Client: This site on an Actinomycetes DNA primase mixes greasy side chains with arginines and serine-rich loops. How does a binder cover the nonpolar parts while compensating polar groups for the water they lose?

The target sequence is: MGFPAEMRFRNQWVRRRGKVPLQVSGGNASSTSPGTWASFDAVSASRVGDGLGIMLGNGLGCLDLDHCIDAGGVVAPWALAAIAKTENIVFIEVSLSGDGLHVFRLCPEASGRRFPQVGGGAIEVYSRARFIACTGNVWRGWHCGS

My starting minibinder, 87 residues long, is: GLSKKERRKILNIILNMILVMRYINNPAAAPPNPIYGPYDPYNPYDPEARKKAKKAAKKGKGKSAADYYDYDREYSEEEILRVLKAL

Predicted complex (target, then binder):
């Protein structure tokens, strides 16, 4: 698994089926019920659902850059600008749909905000009480180079 | 050229980019969502925001709270000026 230590040490992990968060026990998980969350080791060992995800909070946030990658694999300028401005990034992955990015970063908790962009895209900023369906598909543009 | 609808859409995109660039590293300082004023209806730790979102969804007839926050919602020029003044 390609997730960084800053994410793996947390007890904020869940299983998922598509974008529906699940406990390792098989029941639904909730972004507002930490008792439904688990360790990284527990979700990695589980076969419940079809993948894993993480609940935001406790210093972990995420920019959800929706519809920011076109059919040719080109990342939109507004998404690149948002990434360049974001401090304390720990991990950037390609989203489940393949046309978005999850920019995980360390930040204080705040209410979620949505900022619509051109082309039907959006920048969504979350830092608490929110499920992110993780892919582990590291976005290579993050480190620019070969 | 531009129609009134196209101009308003462009102004909204510009405003949203200004807001994100200003507040991306301190989102708590961002001005409130103009539709809901000082409350964020998607904040599960704020019961008043949840009540307001539920009421707004019912007024939207056939729409959920998530649909009410459709990313196509555009601010009026008056709302744009109000947000800019709050910066």
């Amino acid at each position: 698994m390609g997730f960084p230590a800053e994410m793996r040490f947390r007890n904020q992990w869940v299983r998922r089926r598509g974008k529906v968060p699940l406990q390792v026990s098989g029941g639904n998980a909730s972004s507002t019920s930490p008792g439904t969350w688990a360790s990284f080791d527990a979700v990695s060992a589980s076969r419940v659902g079809d993948g894993l995800g993480i609940m935001l909070g406790n210093g972990l946030g995420c920019l959800d850059l929706d519809h920011c990658i076109d059919a040719g694999g080109v990342v939109a300028p507004w998404a690149l600008a948002a990434i360049a401005k974001t401090e304390n990034i720990v991990f950037i992955e390609v989203s489940l749909s393949g046309d978005g990015l999850h920019v995980f970063r360390l930040c204080p908790e705040a209410s979620g905000r949505r900022f619509p962009q051109v082309g039907g895209g959006a920048i969504e900023v979350y830092s608490r009480a929110r499920f992110i369906a993780c892919t582990g598909n590291v976005w290579r543009g993050w480190h620019c180079g070969s | 050229g531009l129609s009134k609808k196209e101009r308003r859409k462009i102004l909204n995109i510009i405003l949203n980019m200004i807001l994100v660039m200003r507040y991306i590293n301190n989102p708590a300082a961002a001005p409130p969502n103009p539709i809901y004023g000082p409350y964020d209806p998607y904040n599960p730790y704020d019961p008043e925001a949840r009540k307001k979102a539920k009421k707004a969804a019912k007024k939207g007839k056939g729409k959920s709270a998530a649909d009410y926050y459709d990313y196509d919602r555009e601010y009026s020029e008056e709302e744009i000026l109000r947000v800019l003044k709050a910066l």

Consultant: At the start, the binder's first helix lies against target Trp78, Phe115 and Ile123, and the following loop reaches target Ser111 and Arg113. Nothing here is assayed; every structure and every effect on binding is a model's prediction.

Client: If A28P and N43Q go into the binder as the first step, is the complex more or less stable?

Consultant: Much less stable, by prediction. Both are loop positions: binder Ala28 only grazes target Ala110, and binder Asn43 has no regular partner. The variant cannot be placed reliably. Such sparse contacts don't explain the loss, though proline may restrict the loop's shape.

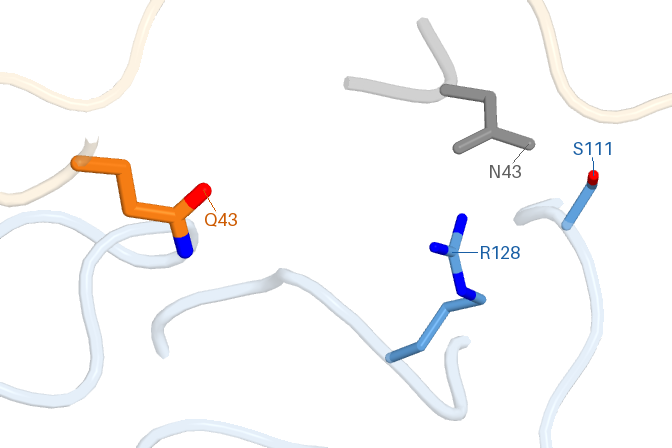
N43Q is overlaid on the earlier pose near target Ser111 and Arg128, with the old side chain gray, the new one orange and target residues blue. Only one of the repeated predictions is pictured each time, with dashes for its possible hydrogen bonds; a bond that most other predictions lack is treated as absent in the text.

Client: Tell me if L19F, N25R and P31K compromise binding.

Consultant: Yes, predicted binding is badly compromised. Originally, binder Leu19 rests on target Phe115, binder Asn25 hydrogen-bonds to the backbone of target Lys85 and Glu87, and binder Pro31 bonds through its backbone to target Arg113. No dependable arrangement emerges afterward. The larger side chains may not fit, and new positive charges may repel this basic surface.

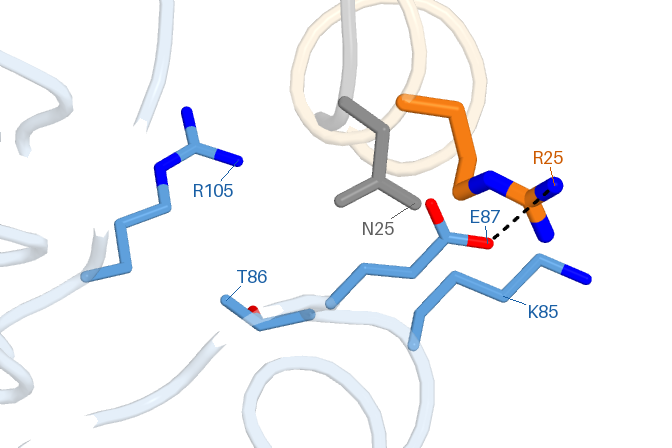
N25R is shown with target Lys85, Thr86, Glu87 and Arg105.

Client: What's the likely effect of Y69F and Y71N?

Consultant: Likely no real change in predicted binding, so the start remains the running best. In the binder's third helix, Phe69 just brushes target Arg113, while Asn71 leans on target Arg114 as the tyrosine does, suggesting that contact needs no ring. Binder Asn16 loses its hydrogen bond to target Pro116.

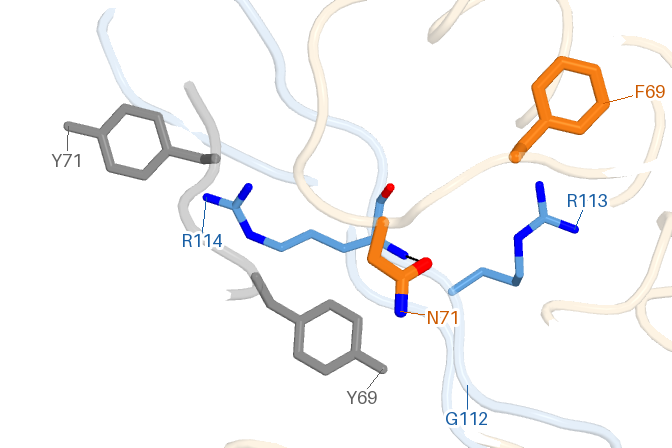
Y71N and Y69F appear near target Arg113 and Arg114, with the old binder overlaid on the new pose.

Client: With N16G, L19V and N25S, is the complex more or less stable?

Consultant: Less stable in the model, with no trustworthy placement. All three shorten binder side chains. Glycine cannot reproduce binder Asn16's hydrogen bond to the target Pro116 backbone, valine may fall short of target Phe115, and serine may not span target Lys85 and Glu87. Glycine could also loosen the helix.

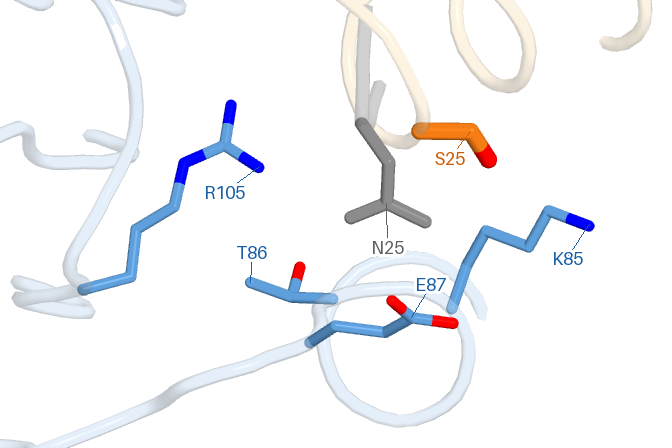
N25S is shown beside target Lys85, Thr86 and Glu87.

Client: Do M17E, N33M and A49Q compromise binding?

Consultant: No, predicted binding is intact, though no better, so they aren't kept. Binder residue 17 leaves target Trp78, binder Met33 stays free, and binder Gln49 skims target Ser31 and Ala129. Other contacts come and go, with binder Tyr39 now meeting target Arg113. The methionine's contact with the tryptophan seems dispensable, or at least replaceable.

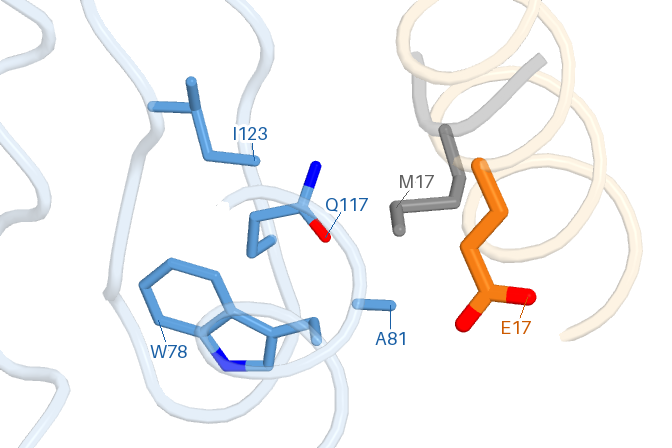
M17E is shown with target Trp78, Ala81 and Gln117.

Client: What should I expect from I24M and N25L?

Consultant: A large predicted loss in binding, and no clear docking position. Binder Ile24, ending the first helix, nestles among target Leu63, Ala82 and Lys85. Flexible methionine may fill that space less well than branched isoleucine, and leucine lacks the hydrogen-bonding amide of binder Asn25. Either change could be responsible.

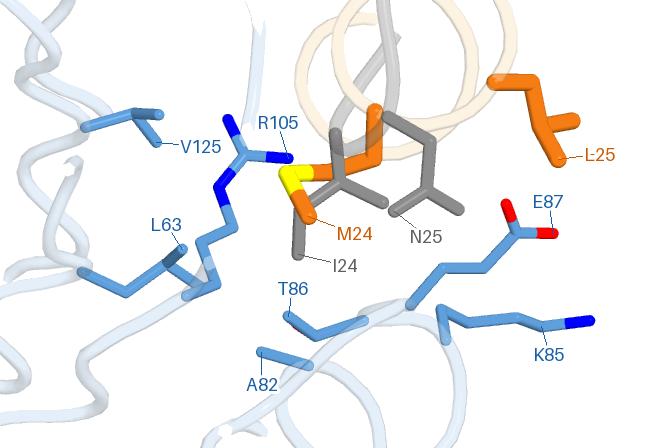
I24M and N25L appear among target Leu63, Ala82, Lys85 and Glu87.

Client: If A30L and Y39E go in, is the complex more or less stable?

Consultant: More stable, the model predicts, and this becomes the running best. The two loop positions don't explain it directly: binder residue 30 still only grazes target Arg113, and residue 39 still lacks a steady partner. Elsewhere, binder Tyr23 settles against target Arg113 and Phe115 and hydrogen-bonds to the target Ser111 backbone. That may outweigh binder Asn16 losing its bond to target Pro116.

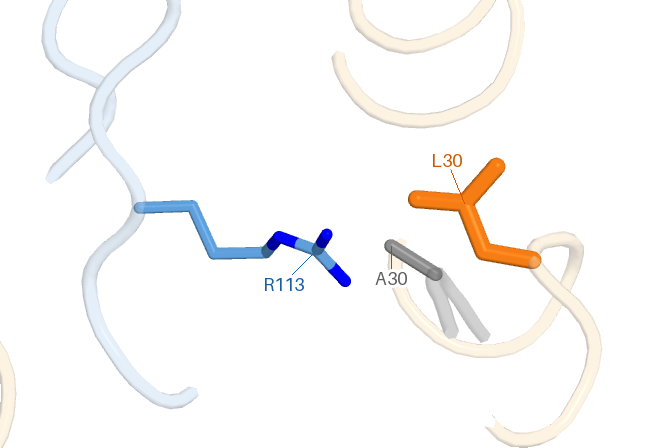
A30L is shown beside target Arg113.

Client: Tell me if adding N12R, P41I and N43D compromises binding.

Consultant: It doesn't; it strengthens predicted binding, and all three carry forward. Binder position 43, previously unengaged, now forms a salt bridge with target Arg130 and hydrogen-bonds to target Ser31 and the Phe131 backbone. A carboxylate suits that cluster of donors. Binder residues 12 and 41 have no lasting contacts before or after, so the aspartate is the plausible contributor, although this step doesn't isolate it.

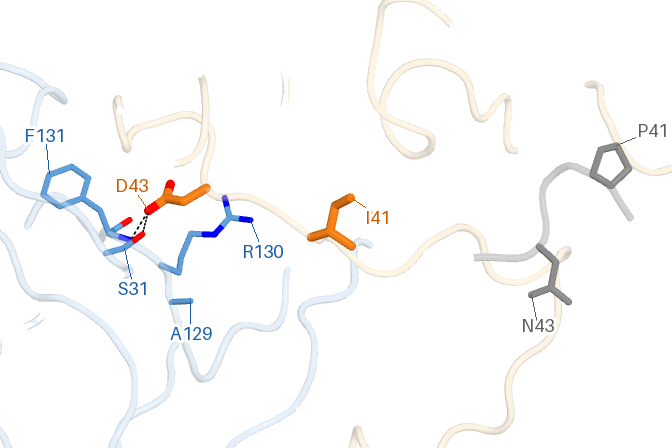
N43D and P41I appear near target Ser31, Arg130 and Phe131, with the old binder overlaid on the new pose.

Client: What's the likely effect of E39Q, D46E and Y71W?

Consultant: Likely a loss in modelled binding. In the running best, binder Glu39 now has a salt bridge to target Arg113 and a hydrogen bond to target Ser111. Neutral glutamine still touches the arginine but makes neither bond. Lengthening binder Asp46 keeps the bond to target Ser30 but drops one to Ser31, and binder residue 71 shifts from target Pro116 to Arg114. Charge and reach may both matter here.

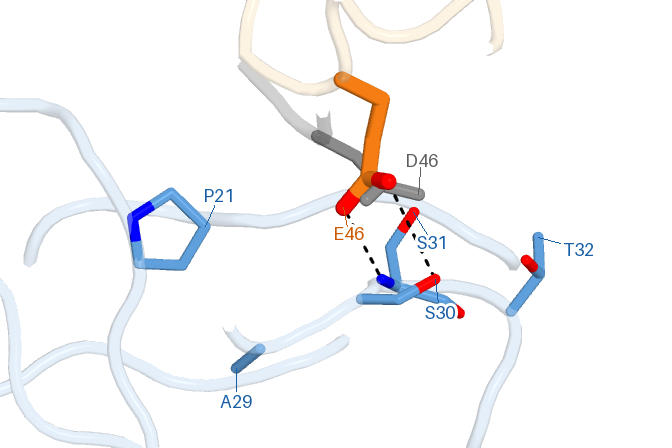
D46E is shown with target Ser30, Ser31 and Thr32.

Client: Would N16G, N25D and P27A make the complex more or less stable?

Consultant: Far less stable by prediction, with no convincing bound structure. Binder Asn25 bonds to target Arg105 and the backbone of Lys85 and Glu87. Aspartate has a similar shape, but its charged side chain cannot donate to backbone carbonyls. Removing binder Asn16's amide, and the binder Pro27 ring from target Ala110, could also contribute.

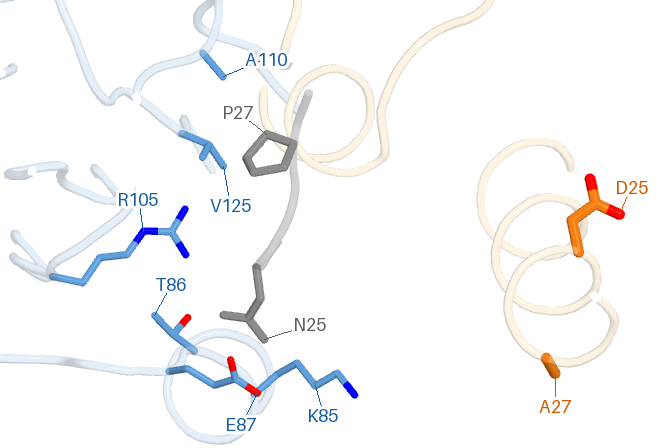
N25D and P27A are overlaid on the earlier pose near target Lys85, Glu87, Arg105 and Ala110.

Client: Do M17E and V20A compromise binding?

Consultant: They don't; computed binding improves, giving a new running best. Binder Ala20 still meets target Phe115 and Ile123, as valine does, while binder Glu17 keeps only a light touch on target Trp78. Binder Met21 regains target Ala82, and binder Tyr23 its bond to target Ser111. Perhaps the smaller alanine lets the helix seat better. M17E also appears in an earlier neutral step, but with different companions, so the credit remains uncertain.

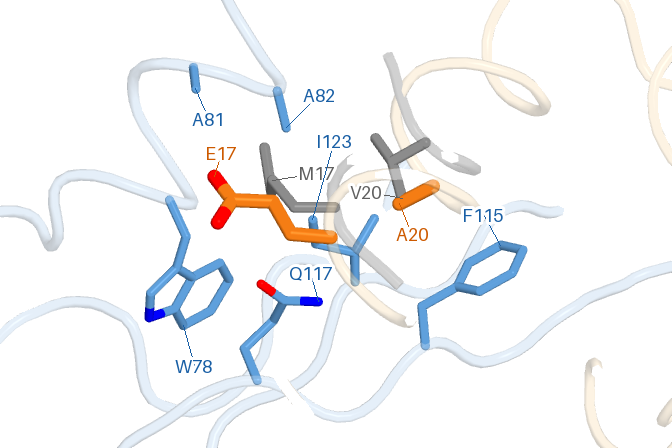
M17E and V20A are shown with target Trp78, Phe115 and Ile123.

Client: What's the likely effect of E17D, E39L and D40N?

Consultant: A large loss in predicted binding. Binder Leu39 still lies against target Ser111 and Arg113, but the salt bridge is gone. Binder Asn40 retains the backbone pairing with target Gly112 and adds a bond to target Tyr126, while binder residue 17 stays marginal. Removing two negative charges beside the target's arginines is a reasonable explanation, though aspartate may also weaken the helix.

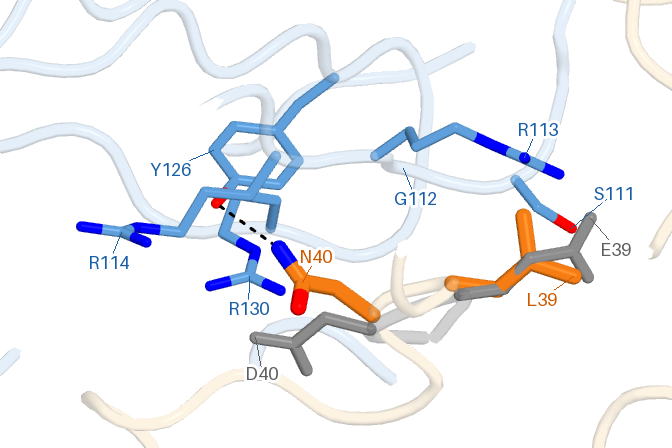
D40N and E39L appear with target Ser111, Gly112, Arg113 and Tyr126.

Client: With E39R and D40G instead, is the complex more or less stable?

Consultant: Much less stable in the model. Binder Arg39 disengages from target Ser111 and Arg113, plausibly through charge repulsion. Binder Gly40 loses the backbone pairing with target Gly112 and merely skims target Arg128, perhaps because glycine slackens the loop. Binder Leu30 also loses its backbone bond to target Arg113.

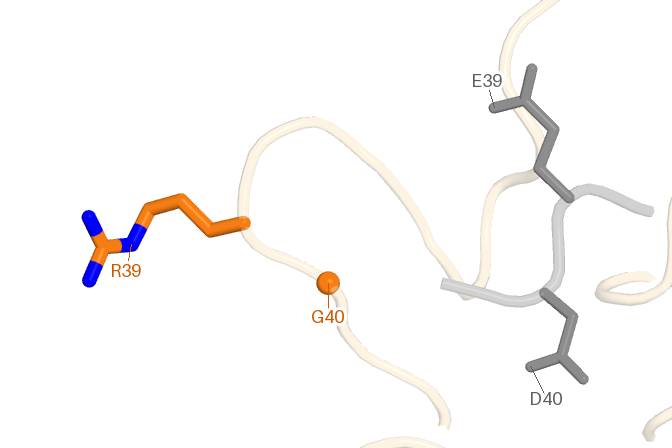
E39R and D40G are shown with the old binder overlaid on the new pose and no target residue close enough to draw.

Client: Tell me if Y23K and E48Q compromise binding.

Consultant: Yes, severely, according to the prediction, and the binder's position becomes uncertain. Binder Tyr23 lies against target Arg113, Phe115 and Val125 while bonding to the Ser111 backbone. Lysine removes that broad ring and brings positive charge near the arginine. Binder Glu48 only brushes target Ser30 and Ser33, so the tyrosine is the likelier loss.

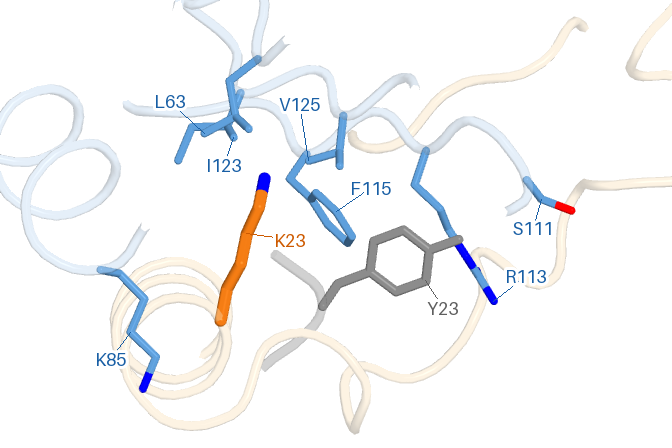
Y23K is overlaid on the earlier pose among target Ser111, Arg113, Phe115 and Val125.

Client: What should I expect from Y42P, P47M and A66E?

Consultant: A predicted gain in binding, so these join the running best. The new side chains do little directly: binder residue 42 gives up its backbone bond to target Arg130, and binder Met47 and Glu66 have no steady partners. However, binder Tyr45 now meets target Val20, binder Glu48 meets target Ser30, and binder Lys52 bonds to the target Thr32 backbone, while binder Asp43 loses its bonds to target Ser31 and Phe131. Relocating a proline may reshape the approach to the second helix.

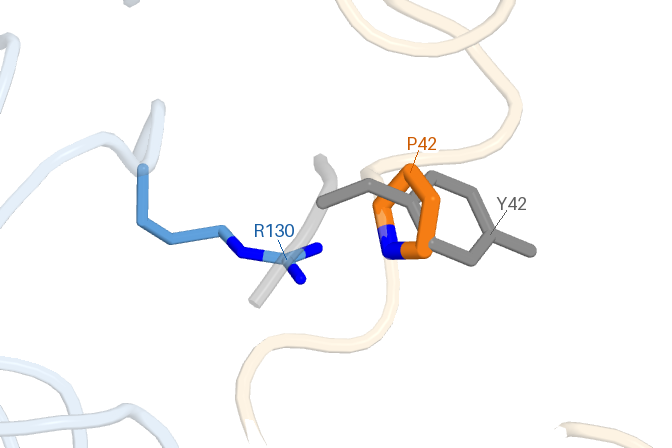
Y42P is shown beside target Arg130.

Client: If N16L and A49T go in, is the complex more or less stable?

Consultant: Far less stable, by prediction. Binder Leu16 touches target Phe115 and Pro116 but cannot make asparagine's hydrogen bond to the Pro116 backbone. Binder residue 49 remains peripheral, yet nearby Tyr45 loses target Val20 and Lys52 loses its bonds to target Thr32. Either region could explain the drop, which comes despite binder Asn25 and Asp43 recovering hydrogen bonds.

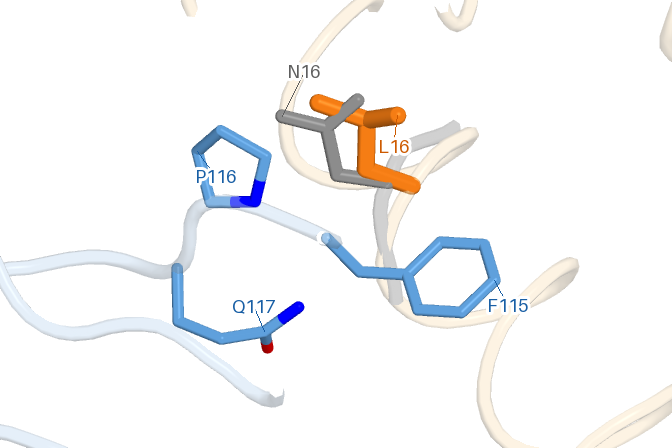
N16L is shown with target Phe115, Pro116 and Gln117.

Client: Do A20E, Y23D and I24Y compromise binding?

Consultant: Yes, expected binding falls sharply, and no reliable complex emerges. These first-helix positions cover nonpolar target residues, including Leu63, Phe115, Ile123 and Val125. Burying two carboxylates there is probably costly, and tyrosine may be too bulky for the isoleucine's niche.

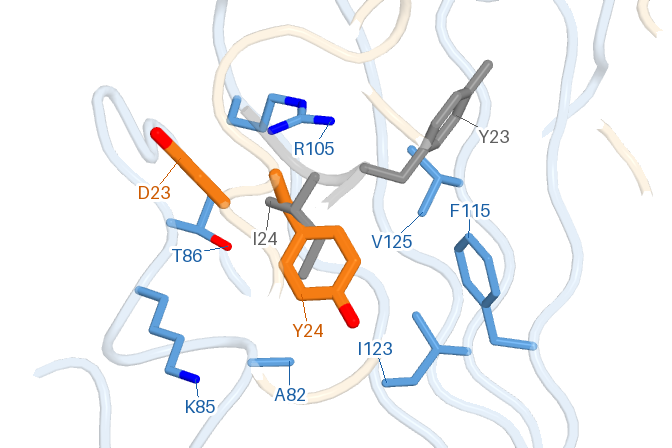
I24Y and Y23D appear among target Ala82, Lys85, Phe115 and Val125.

Client: Which design comes out best overall?

Consultant: The one carrying N12R, M17E, V20A, A30L, Y39E, P41I, Y42P, N43D, P47M and A66E. It is predicted to be far better than the start, and its interface is modelled with confidence.

Its sequence is: GLSKKERRKILRIILNEILAMRYINNPAALPPNPIYGPEDIPDPYDMEARKKAKKAAKKGKGKSAEDYYDYDREYSEEEILRVLKAL

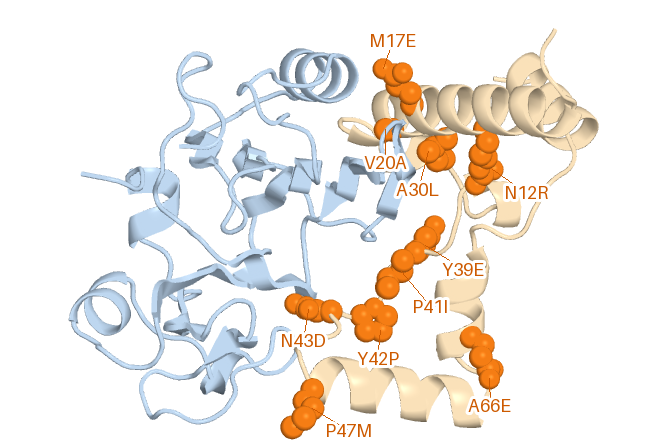
The whole final complex shows the target in pale blue and the binder in pale orange, with side chains that differ from the start as orange spheres.

Client: So what does this target want from a binder?

Consultant: The predictions favor a helix with a closely fitted nonpolar face: binder Leu19 and a small Ala20 against target Phe115, Met21 and a branched Ile24 against target Ala82, and an aromatic Tyr23 reaching target Val125. Flanking that face, they favor the amides of binder Asn16 and Asn25, which bond to the target's backbone.

Beyond the helix, they favor acidic side chains: binder Glu39, Asp40 and Asp43 beside target Arg113, Arg128 and Arg130 respectively, and binder Asp46 and Glu48 bonding to the target loop around Ser30. Binder positions 17 and 71 appear more tolerant.

Because the changes come in groups, these individual preferences are inferences. Still, the predictions argue against putting charge at binder positions 20 and 23, replacing Ile24 or either flanking asparagine, and neutralizing or reversing the acids at 39 and 40.